Scientist: A phenylalanine sits on a strand of our target, an aegerolysin type hemolysin from Sordariomycetidae, with several side chains of a nanobody binder gathered around it.

The target sequence is MTTATIAHGSVGEAASRSVTILVANFTDDQLELDKESTHLWRGAWGQDTTTPTVIKPGGSVLWRCRSYSVGQGIEGSVTYHFAGEIPHDKARFTWKSRVFGPNKYDAVTSRKECKIAVEGGGGLHALVAFIVATRESG

The starting nanobody is QVQLVESGGGLVQAGGSLRLSCAASGFTSPIFLMAWYRQAPGKEREWVAAILANDGRPKYADSVKGRFTISRDNAKNTVYLQMNSLKPEDTAVYYCYVLSDRPYWGQGTQVTVSA

This is the structural model for those sequences.
């Protein structure tokens, strides 16, 4: 082990705010990352996290975003498409942790038989879940 | 600290019923969803039923709709799976699942449905 190998930029810094994004796929179709759809306009990705390329049926994934600057928020989005017949239906997830005002999240899908529940997401170190599932009768 | 304790598995004849239970404890983050998955020999683990914590709305895989019912006792943080009209193809290890600050899994309980 040498100092050059241990990443000279590995300095532990406490984040001033963070968002942990959970996505659970309770559909029968795989979700596949839409090419080049991952955006993080404000903030930084957490260490060793990124938007996964695949969310299997019944699968759950997570990623984290952080801000180390007081006065800087977090804002990002990602789009997945449902595997299967073309044109693919899509699901888009958006997360915002703003310096002023409440956190905001958006989740939309073109698949009419599906709904995306958005749960949690409050606070400075937010934990938000996007739950993709078929619409239920009842 | 987090514990998921499953019970209720066993051997049953086709057409019979079983009720699975999973008691969840030790959570310090919100629980968003509780679910049941299953894994048959030589197959990948698949979801069976899920229940959202905040509104209690159930979700079912197509293969079990109309036969299985998921429910939750919020006071005990316990999720149940009532399995009716069981078929040999339902034979599997059934796993409790909780989505909170990350996914959590139980140890599994065996369900065997004889022809």
């Amino acid at each position: 082990m040498t100092t050059a190998t241990i990443a000279h930029g590995s300095v532990g810094e406490a984040a001033s705010r963070s968002v942990t994004i959970l996505v659970a796929n309770f559909t029968d179709d795989q979700l596949e990352l839409d090419k080049e759809s991952t955006h993080l306009w404000r903030g930084a990705w957490g260490q060793d996290t990124t938007t996964p390329t695949v969310i299997k049926p019944g699968g759950s994934v997570l990623w984290r975003c952080r801000s180390y600057s007081v006065g800087q928020g977090i804002e990002g989005s990602v789009t997945y498409h449902f595997a299967g017949e073309i044109p693919h239906d899509k699901a888009r997830f958006t997360w915002k942790s703003r310096v002023f005002g409440p956190n905001k999240y958006d989740a939309v899908t073109s698949r009419k038989e599906c709904k995306i529940a958005v749960e949690g997401g409050g606070g400075l170190h937010a934990l938000v879940a996007f739950i993709v599932a078929t619409r239920e009768s009842g | 600290q987090v514990q998921l304790v499953e019970s209720g598995g066993g051997l049953v004849q086709a057409g019979g019923s079983l009720r699975l239970s999973c008691a969840a404890s030790g959570f310090t983050s919100p629980i968003f969803l509780m679910a049941w998955y299953r894994q048959a020999p030589g197959k990948e683990r698949e979801w069976v039923a899920a229940i959202l914590a905040n509104d209690g709305r159930p979700k079912y895989a197509d293969s079990v709709k109309g036969r299985f019912t998921i429910s939750r006792d919020n006071a005990k943080n316990t999720v149940y799976l009532q399995m009716n009209s069981l078929k040999p193809e339902d034979t599997a290890v059934y796993y409790c699942y909780v989505l909170s600050d990350r996914p959590y899994w139980g140890q599994g309980t065996q369900v065997t449905v004889s022809a």

How do they meet?

Colleague: That ring is target F26, numbering each chain sequentially rather than by an antibody scheme. Binder L33, A35, Y37, W47 and A50 surround it, while binder F32 lies against target L22, E119, G120, L127 and A129. These structures and binding effects are all predictions, and experiments could disagree.

Scientist: Do the binder edits N54R and Y97F weaken predicted binding?

Colleague: No, they are predicted to strengthen it, and this candidate becomes the working design. In CDR2, arginine replaces the asparagine's hydrogen bond to target E119 with a salt bridge. In CDR3, position 97 loses its hydroxyl and its hydrogen bond to target S60. The charge pair plausibly helps, but neither edit is tested alone.

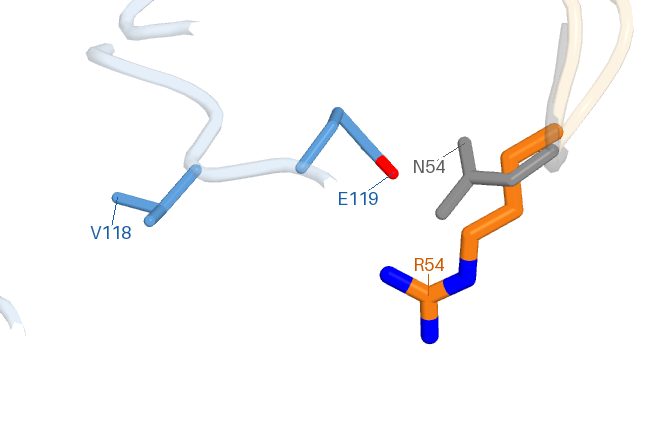
N54R is shown with target V118 and E119, with the old side chain gray, the new one orange and target residues blue. Each close-up shows one of several predicted models, with close polar atoms joined by dashes; some don't hold up in repeat predictions, and the text doesn't count them.

Scientist: Would F97Y and P103Q compromise the modelled hold?

Colleague: Unlikely; it probably stays the same, so the working design stands. The tyrosine rests against target S60, and the glutamine donates a hydrogen bond to that residue's backbone, which proline cannot do. The pose shifts, bringing binder L52 and K59 onto target F26 but taking binder F32 off target L22 and G120. Gains and losses may cancel.

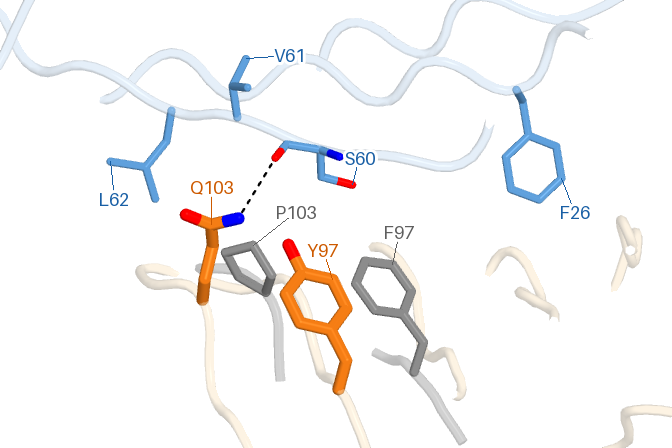
P103Q and F97Y are shown with target F26, S60, V61 and L62.

Scientist: Is the candidate with P58K and R102Y predicted to bind better than the working design?

Colleague: No, its predicted binding is far poorer. Binder position 58 only grazes target E136 either way, and position 102 loses its faint contact with target L22 and L62. Elsewhere, binder F32, L33 and Y37 lose contact with target L22, I131 and F26, respectively, so the damage may be indirect.

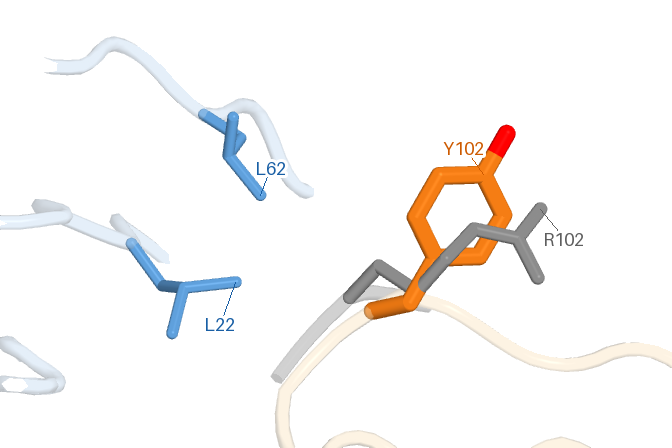
R102Y is shown with target L22 and L62.

Scientist: Are L33V, P58T and R102N expected to make a weaker binder?

Colleague: Yes, a much weaker one in the prediction. In CDR1, the shorter valine keeps target F26 but no longer reaches target I131. Binder T58 has no stable contact, and N102 just brushes target L62 and R64. Thinner hydrophobic packing may be responsible, though the edits cannot be separated.

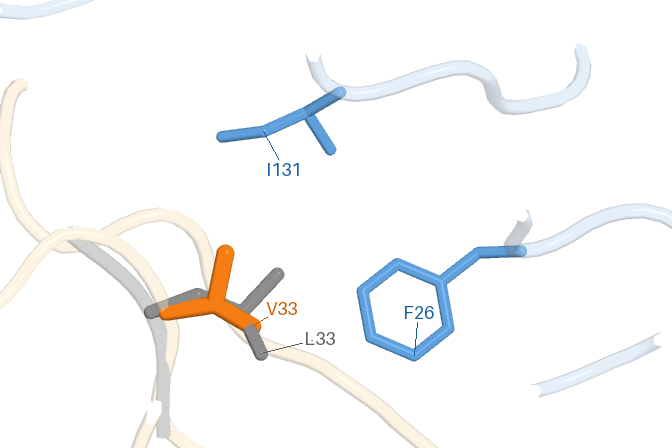
L33V is shown with target F26 and I131.

Scientist: Would L52H and R54E loosen the predicted hold?

Colleague: Yes, probably severely, and the model finds no reliable placement. In CDR2, L52 lies against target I131 and R54 pairs with target E119. Histidine brings polarity to a hydrophobic contact, while glutamate would face another negative charge. Either could hurt.

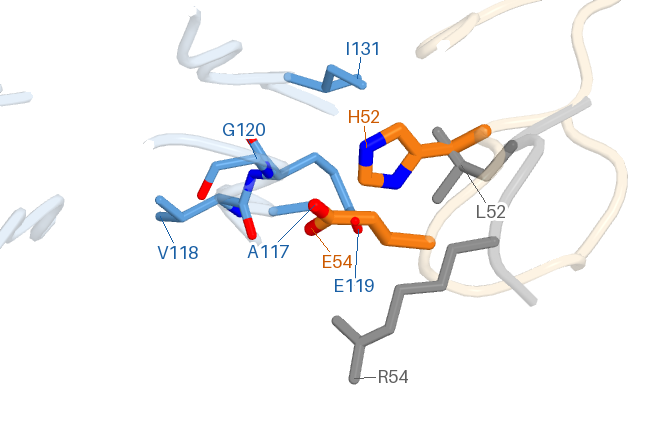
L52H and R54E, laid onto the earlier design's pose, are shown with target A117, E119 and I131.

Scientist: Do F97Y, R102N and P103Q together give a better predicted binder?

Colleague: Yes, it is predicted to bind better, and it becomes the working design. Binder Y97 rests on target S60, while Q103 hydrogen bonds to that backbone and lies against target L62. The pose shifts: binder L52 and K59 reach target F26, and binder R57 bonds to the backbone of target T134, although binder L33 leaves target I131.

Only R102N separates this from the earlier tied candidate, so it makes the difference in this setting. Binder N102 merely skims target L62 and R64, where the arginine skimmed L22 and L62. Removing a positive charge near target R64 may help, though it does not rescue the candidate with L33V and P58T.

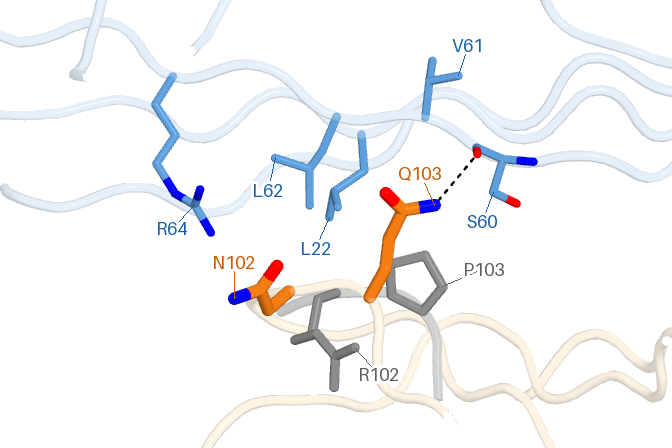
P103Q and R102N are shown with target L22, S60, L62 and R64.

Scientist: Do P58F and S100D weaken computed binding?

Colleague: Yes, computed binding falls sharply. Before and after, binder position 58 hardly reaches target F26, and position 100 only brushes target L22 and L127. Binder R57 loses its bond to target T134, and binder L99 leaves target S60. A charge beside leucines may be costly, but the edited residues' contacts explain little.

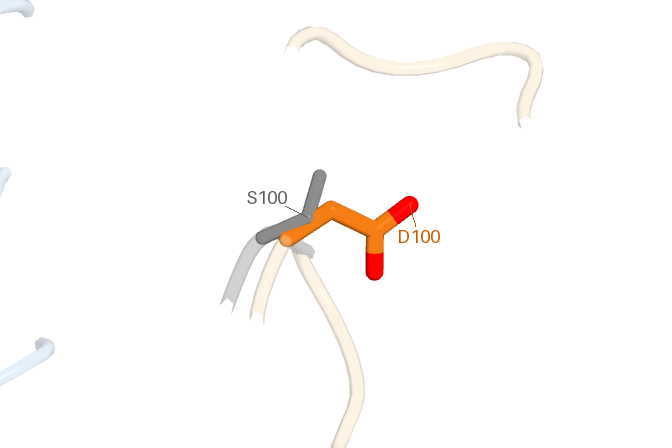
S100D is shown, with no target residue close enough to be drawn.

Scientist: Would R57H, P58W and L99W compromise the expected hold?

Colleague: Yes, it is expected to suffer greatly. Histidine gives up the arginine's salt bridge to target E136 and hydrogen bond to target T134. Binder W58 reaches target G138, and W99 keeps target L22 while trading S60 for A129. Binder Q103 also loses its bond to target S60. The added bulk apparently cannot replace those polar links.

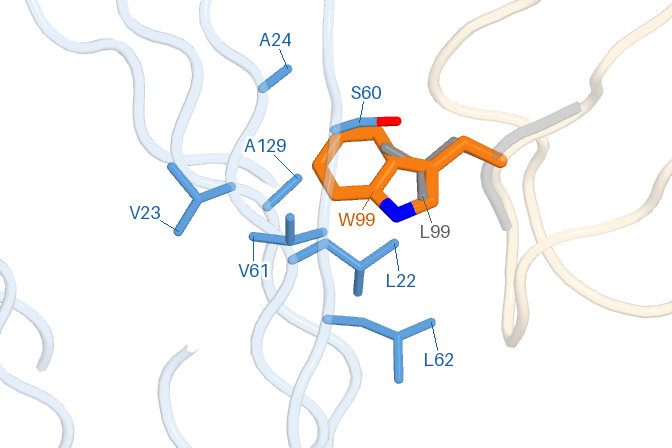
L99W is shown with target L22, A24, S60, L62 and A129.

Scientist: Is the F32I, L33F and R57K version predicted to outdo the working design?

Colleague: No, it is predicted to bind far worse, with no dependable pose. Isoleucine removes the ring lying against target L22, L127 and A129, phenylalanine may crowd target F26, and lysine keeps the charge but may not bridge target T134 and E136 as arginine does.

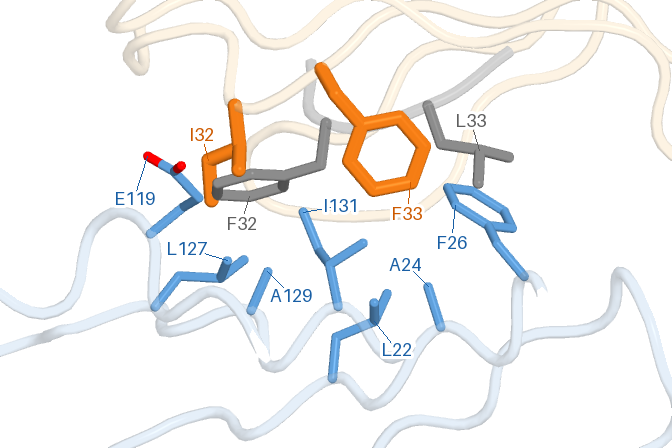
F32I and L33F are shown with target L22, F26, L127 and A129.

Scientist: Do L33K, K59V and S100M make a weaker binder in the model?

Colleague: Yes, modelled binding is far weaker, and the placement is uncertain. L33K puts a charge beside target F26. K59V removes a lysine that lies along target F26 and T27 and pairs with target D28. S100M enlarges a residue with little contact. Any of them could contribute.

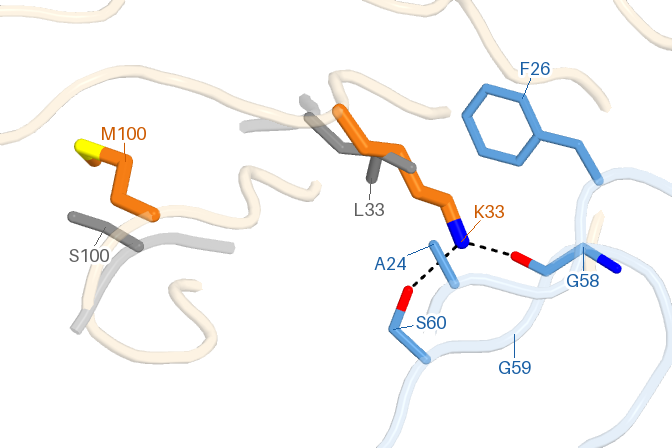
L33K and S100M are shown with target A24, F26 and S60.

Scientist: Would F32I and K59T undermine the predicted grip?

Colleague: Yes, probably badly, and no trustworthy pose is predicted. Isoleucine is hydrophobic but lacks the flat face that binder F32 offers target L22, L127 and A129. Threonine cannot form the salt bridge to target D28. Their shares of the loss are unknown.

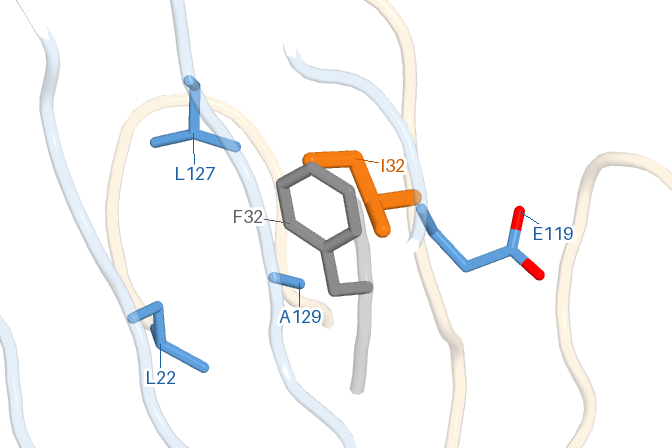
F32I is shown with target L22, E119, L127 and A129.

Scientist: Is the candidate with L33N and I51V a better predicted binder?

Colleague: No, it is predicted to be poorer. Binder position 33 swaps packing against target F26 for a hydrogen bond to target S60, while binder Q103 loses its own bond there. Position 51 remains marginal. This suggests that covering the ring is worth more than the new polar contact.

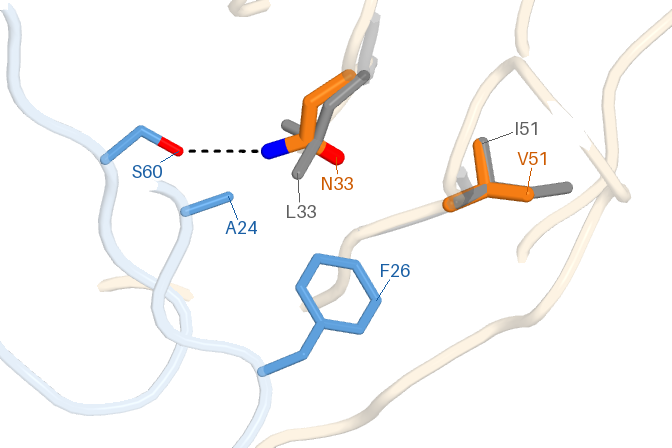
L33N and I51V are shown with target A24, F26 and S60.

Scientist: Are L52W, L99M and S100I expected to weaken binding?

Colleague: Yes, a large drop is expected, and the model cannot settle on a pose. In the working design, L52 fits against target F26 and I131, L99 against target L22 and S60, and S100 skims target L22 and L127. Tryptophan may be too bulky, though the CDR3 edits could also disturb the fit.

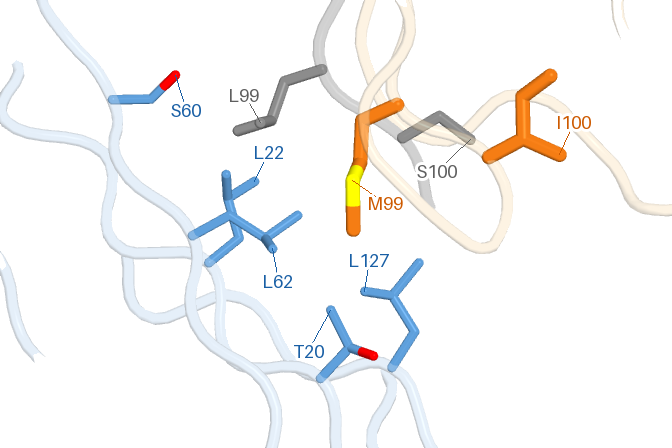
L99M and S100I are shown with target L22, S60, L62 and L127.

Scientist: Would S29F, L33A and A53T compromise the computed hold?

Colleague: Yes, the computed hold is much worse, with no credible placement. Binder S29 scarcely meets target L127, and binder A53 has no lasting contact. Alanine removes most of the side chain that position 33 sets against target F26, making it a reasonable but unproven suspect.

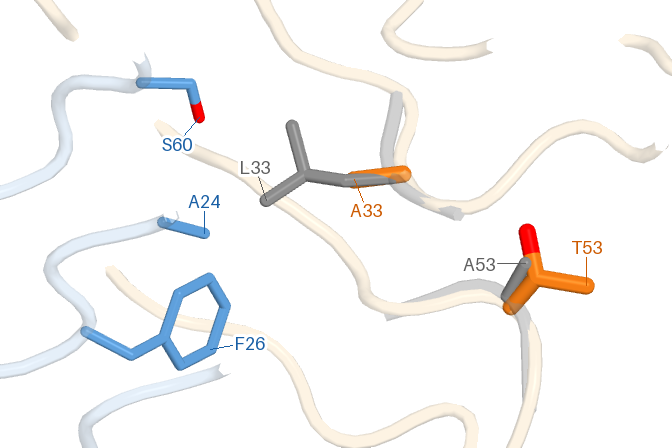
L33A and A53T, laid onto the earlier design's pose, are shown with target A24, F26 and S60.

Scientist: Do L33F, L52Y and N102Q improve on the working design's predicted binding?

Colleague: No, the prediction is far poorer and the pose unreliable. Both binder leucines touch target F26, so replacing them with rings may overfill that space. N102Q lengthens a side chain that only brushes target L62 and R64.

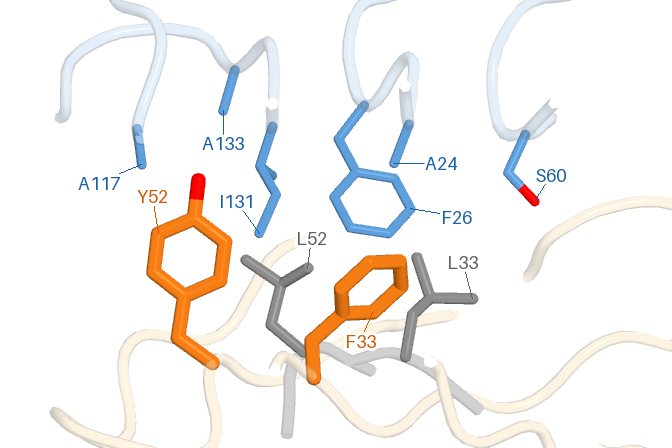
L52Y and L33F are shown with target F26, A117, I131 and A133.

Scientist: Do F32D, S100Y and N102D make predicted binding weaker?

Colleague: Yes, far weaker by prediction, without a convincing pose. Aspartate at binder position 32 would put a negative charge among target L22, L127 and A129 and beside the acidic E119. That seems the likeliest cause, since the other positions start with little contact, but it is not isolated.

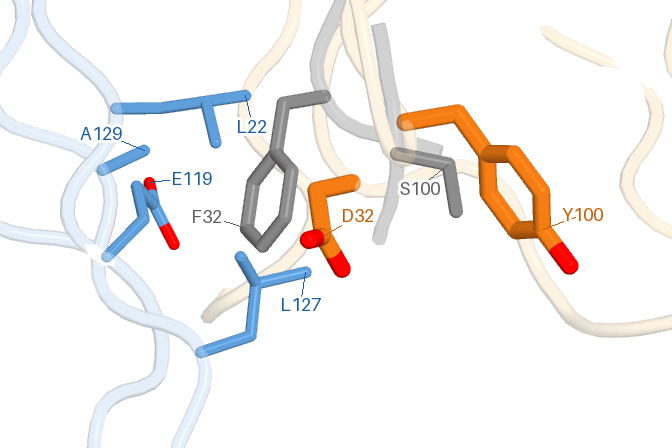
F32D and S100Y are shown with target L22, E119, L127 and A129.

Scientist: Would L52F and D101N loosen the modelled hold?

Colleague: Yes, the model loosens it greatly. Binder F52 keeps target I131 but leaves F26 for A117. Binder N101 stays against target L127, but the backbone hydrogen bond with target R64 disappears. The pose shifts, pulling binder K59 off target F26 and T27 and breaking binder R57's bond to target T134, which may explain the size of the loss.

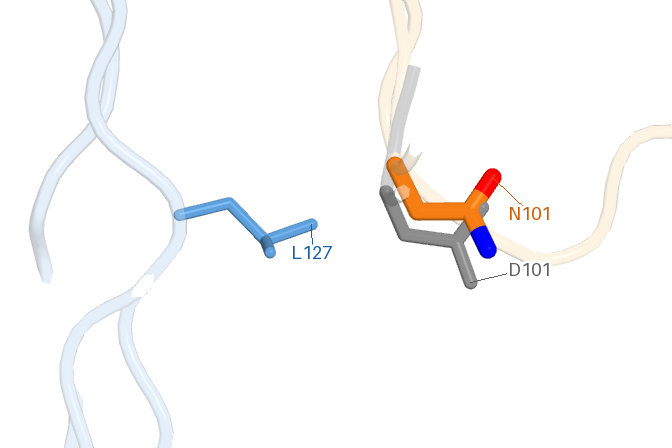
D101N is shown with target L127.

Scientist: Is the N102E and Q103H candidate predicted to be the better binder?

Colleague: No, they are predicted to be on par, so the working design stays. Binder E102 gains a salt bridge to target R64, while H103 lies against target V61 and L62 but gives up the hydrogen bond to target S60. One change may offset the other.

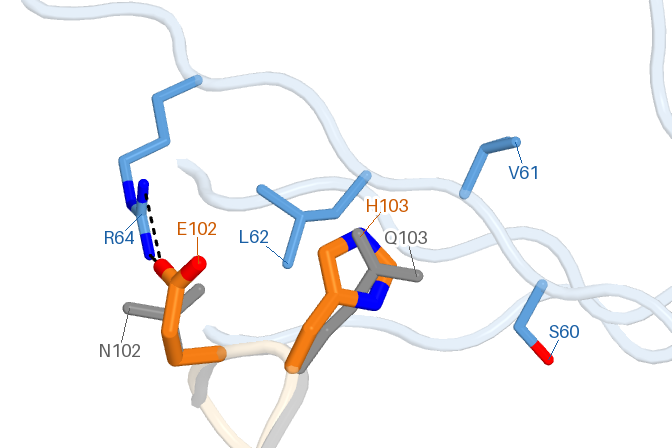
Q103H and N102E are shown with target S60, V61, L62 and R64.

Scientist: Which design comes out best overall?

Colleague: The one carrying N54R, R102N and P103Q, with Y97 restored. It is predicted to bind better than the start, with a confidently modelled interface.

Its sequence is QVQLVESGGGLVQAGGSLRLSCAASGFTSPIFLMAWYRQAPGKEREWVAAILARDGRPKYADSVKGRFTISRDNAKNTVYLQMNSLKPEDTAVYYCYVLSDNQYWGQGTQVTVSA

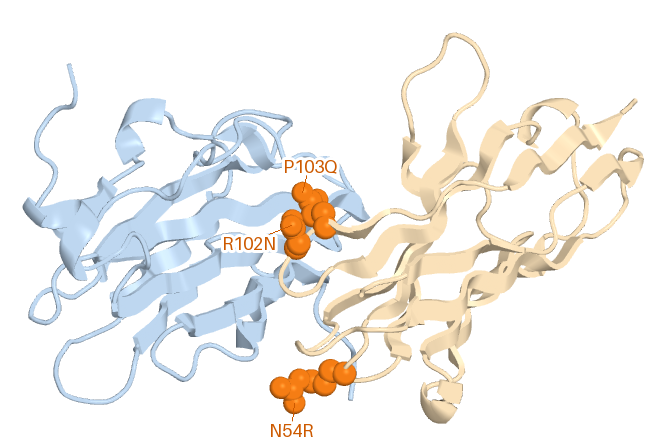
The whole final complex is shown with the target pale blue, the binder pale orange and side chains that differ from the start as orange spheres.

Scientist: So what does this target want from a binder?

Colleague: The predictions favor a closely fitted hydrophobic center: binder leucines at 33 and 52 around target F26, phenylalanine at 32 against target L22, L127 and A129, and leucine at 99 against target L22 and S60. Around it they favor complementary charges, with binder R54, R57 and K59 meeting target E119, E136 and D28, respectively. In CDR3, they favor Y97 and Q103 at target S60 when paired with asparagine rather than arginine at 102, though E102 with H103 does about as well.

They disfavor candidates that shrink, enlarge or add polarity at binder positions 33 and 52, lose the ring at 32, or give up those salt bridges. Because the edits come in groups, these preferences are firmer as a pattern than at any single position.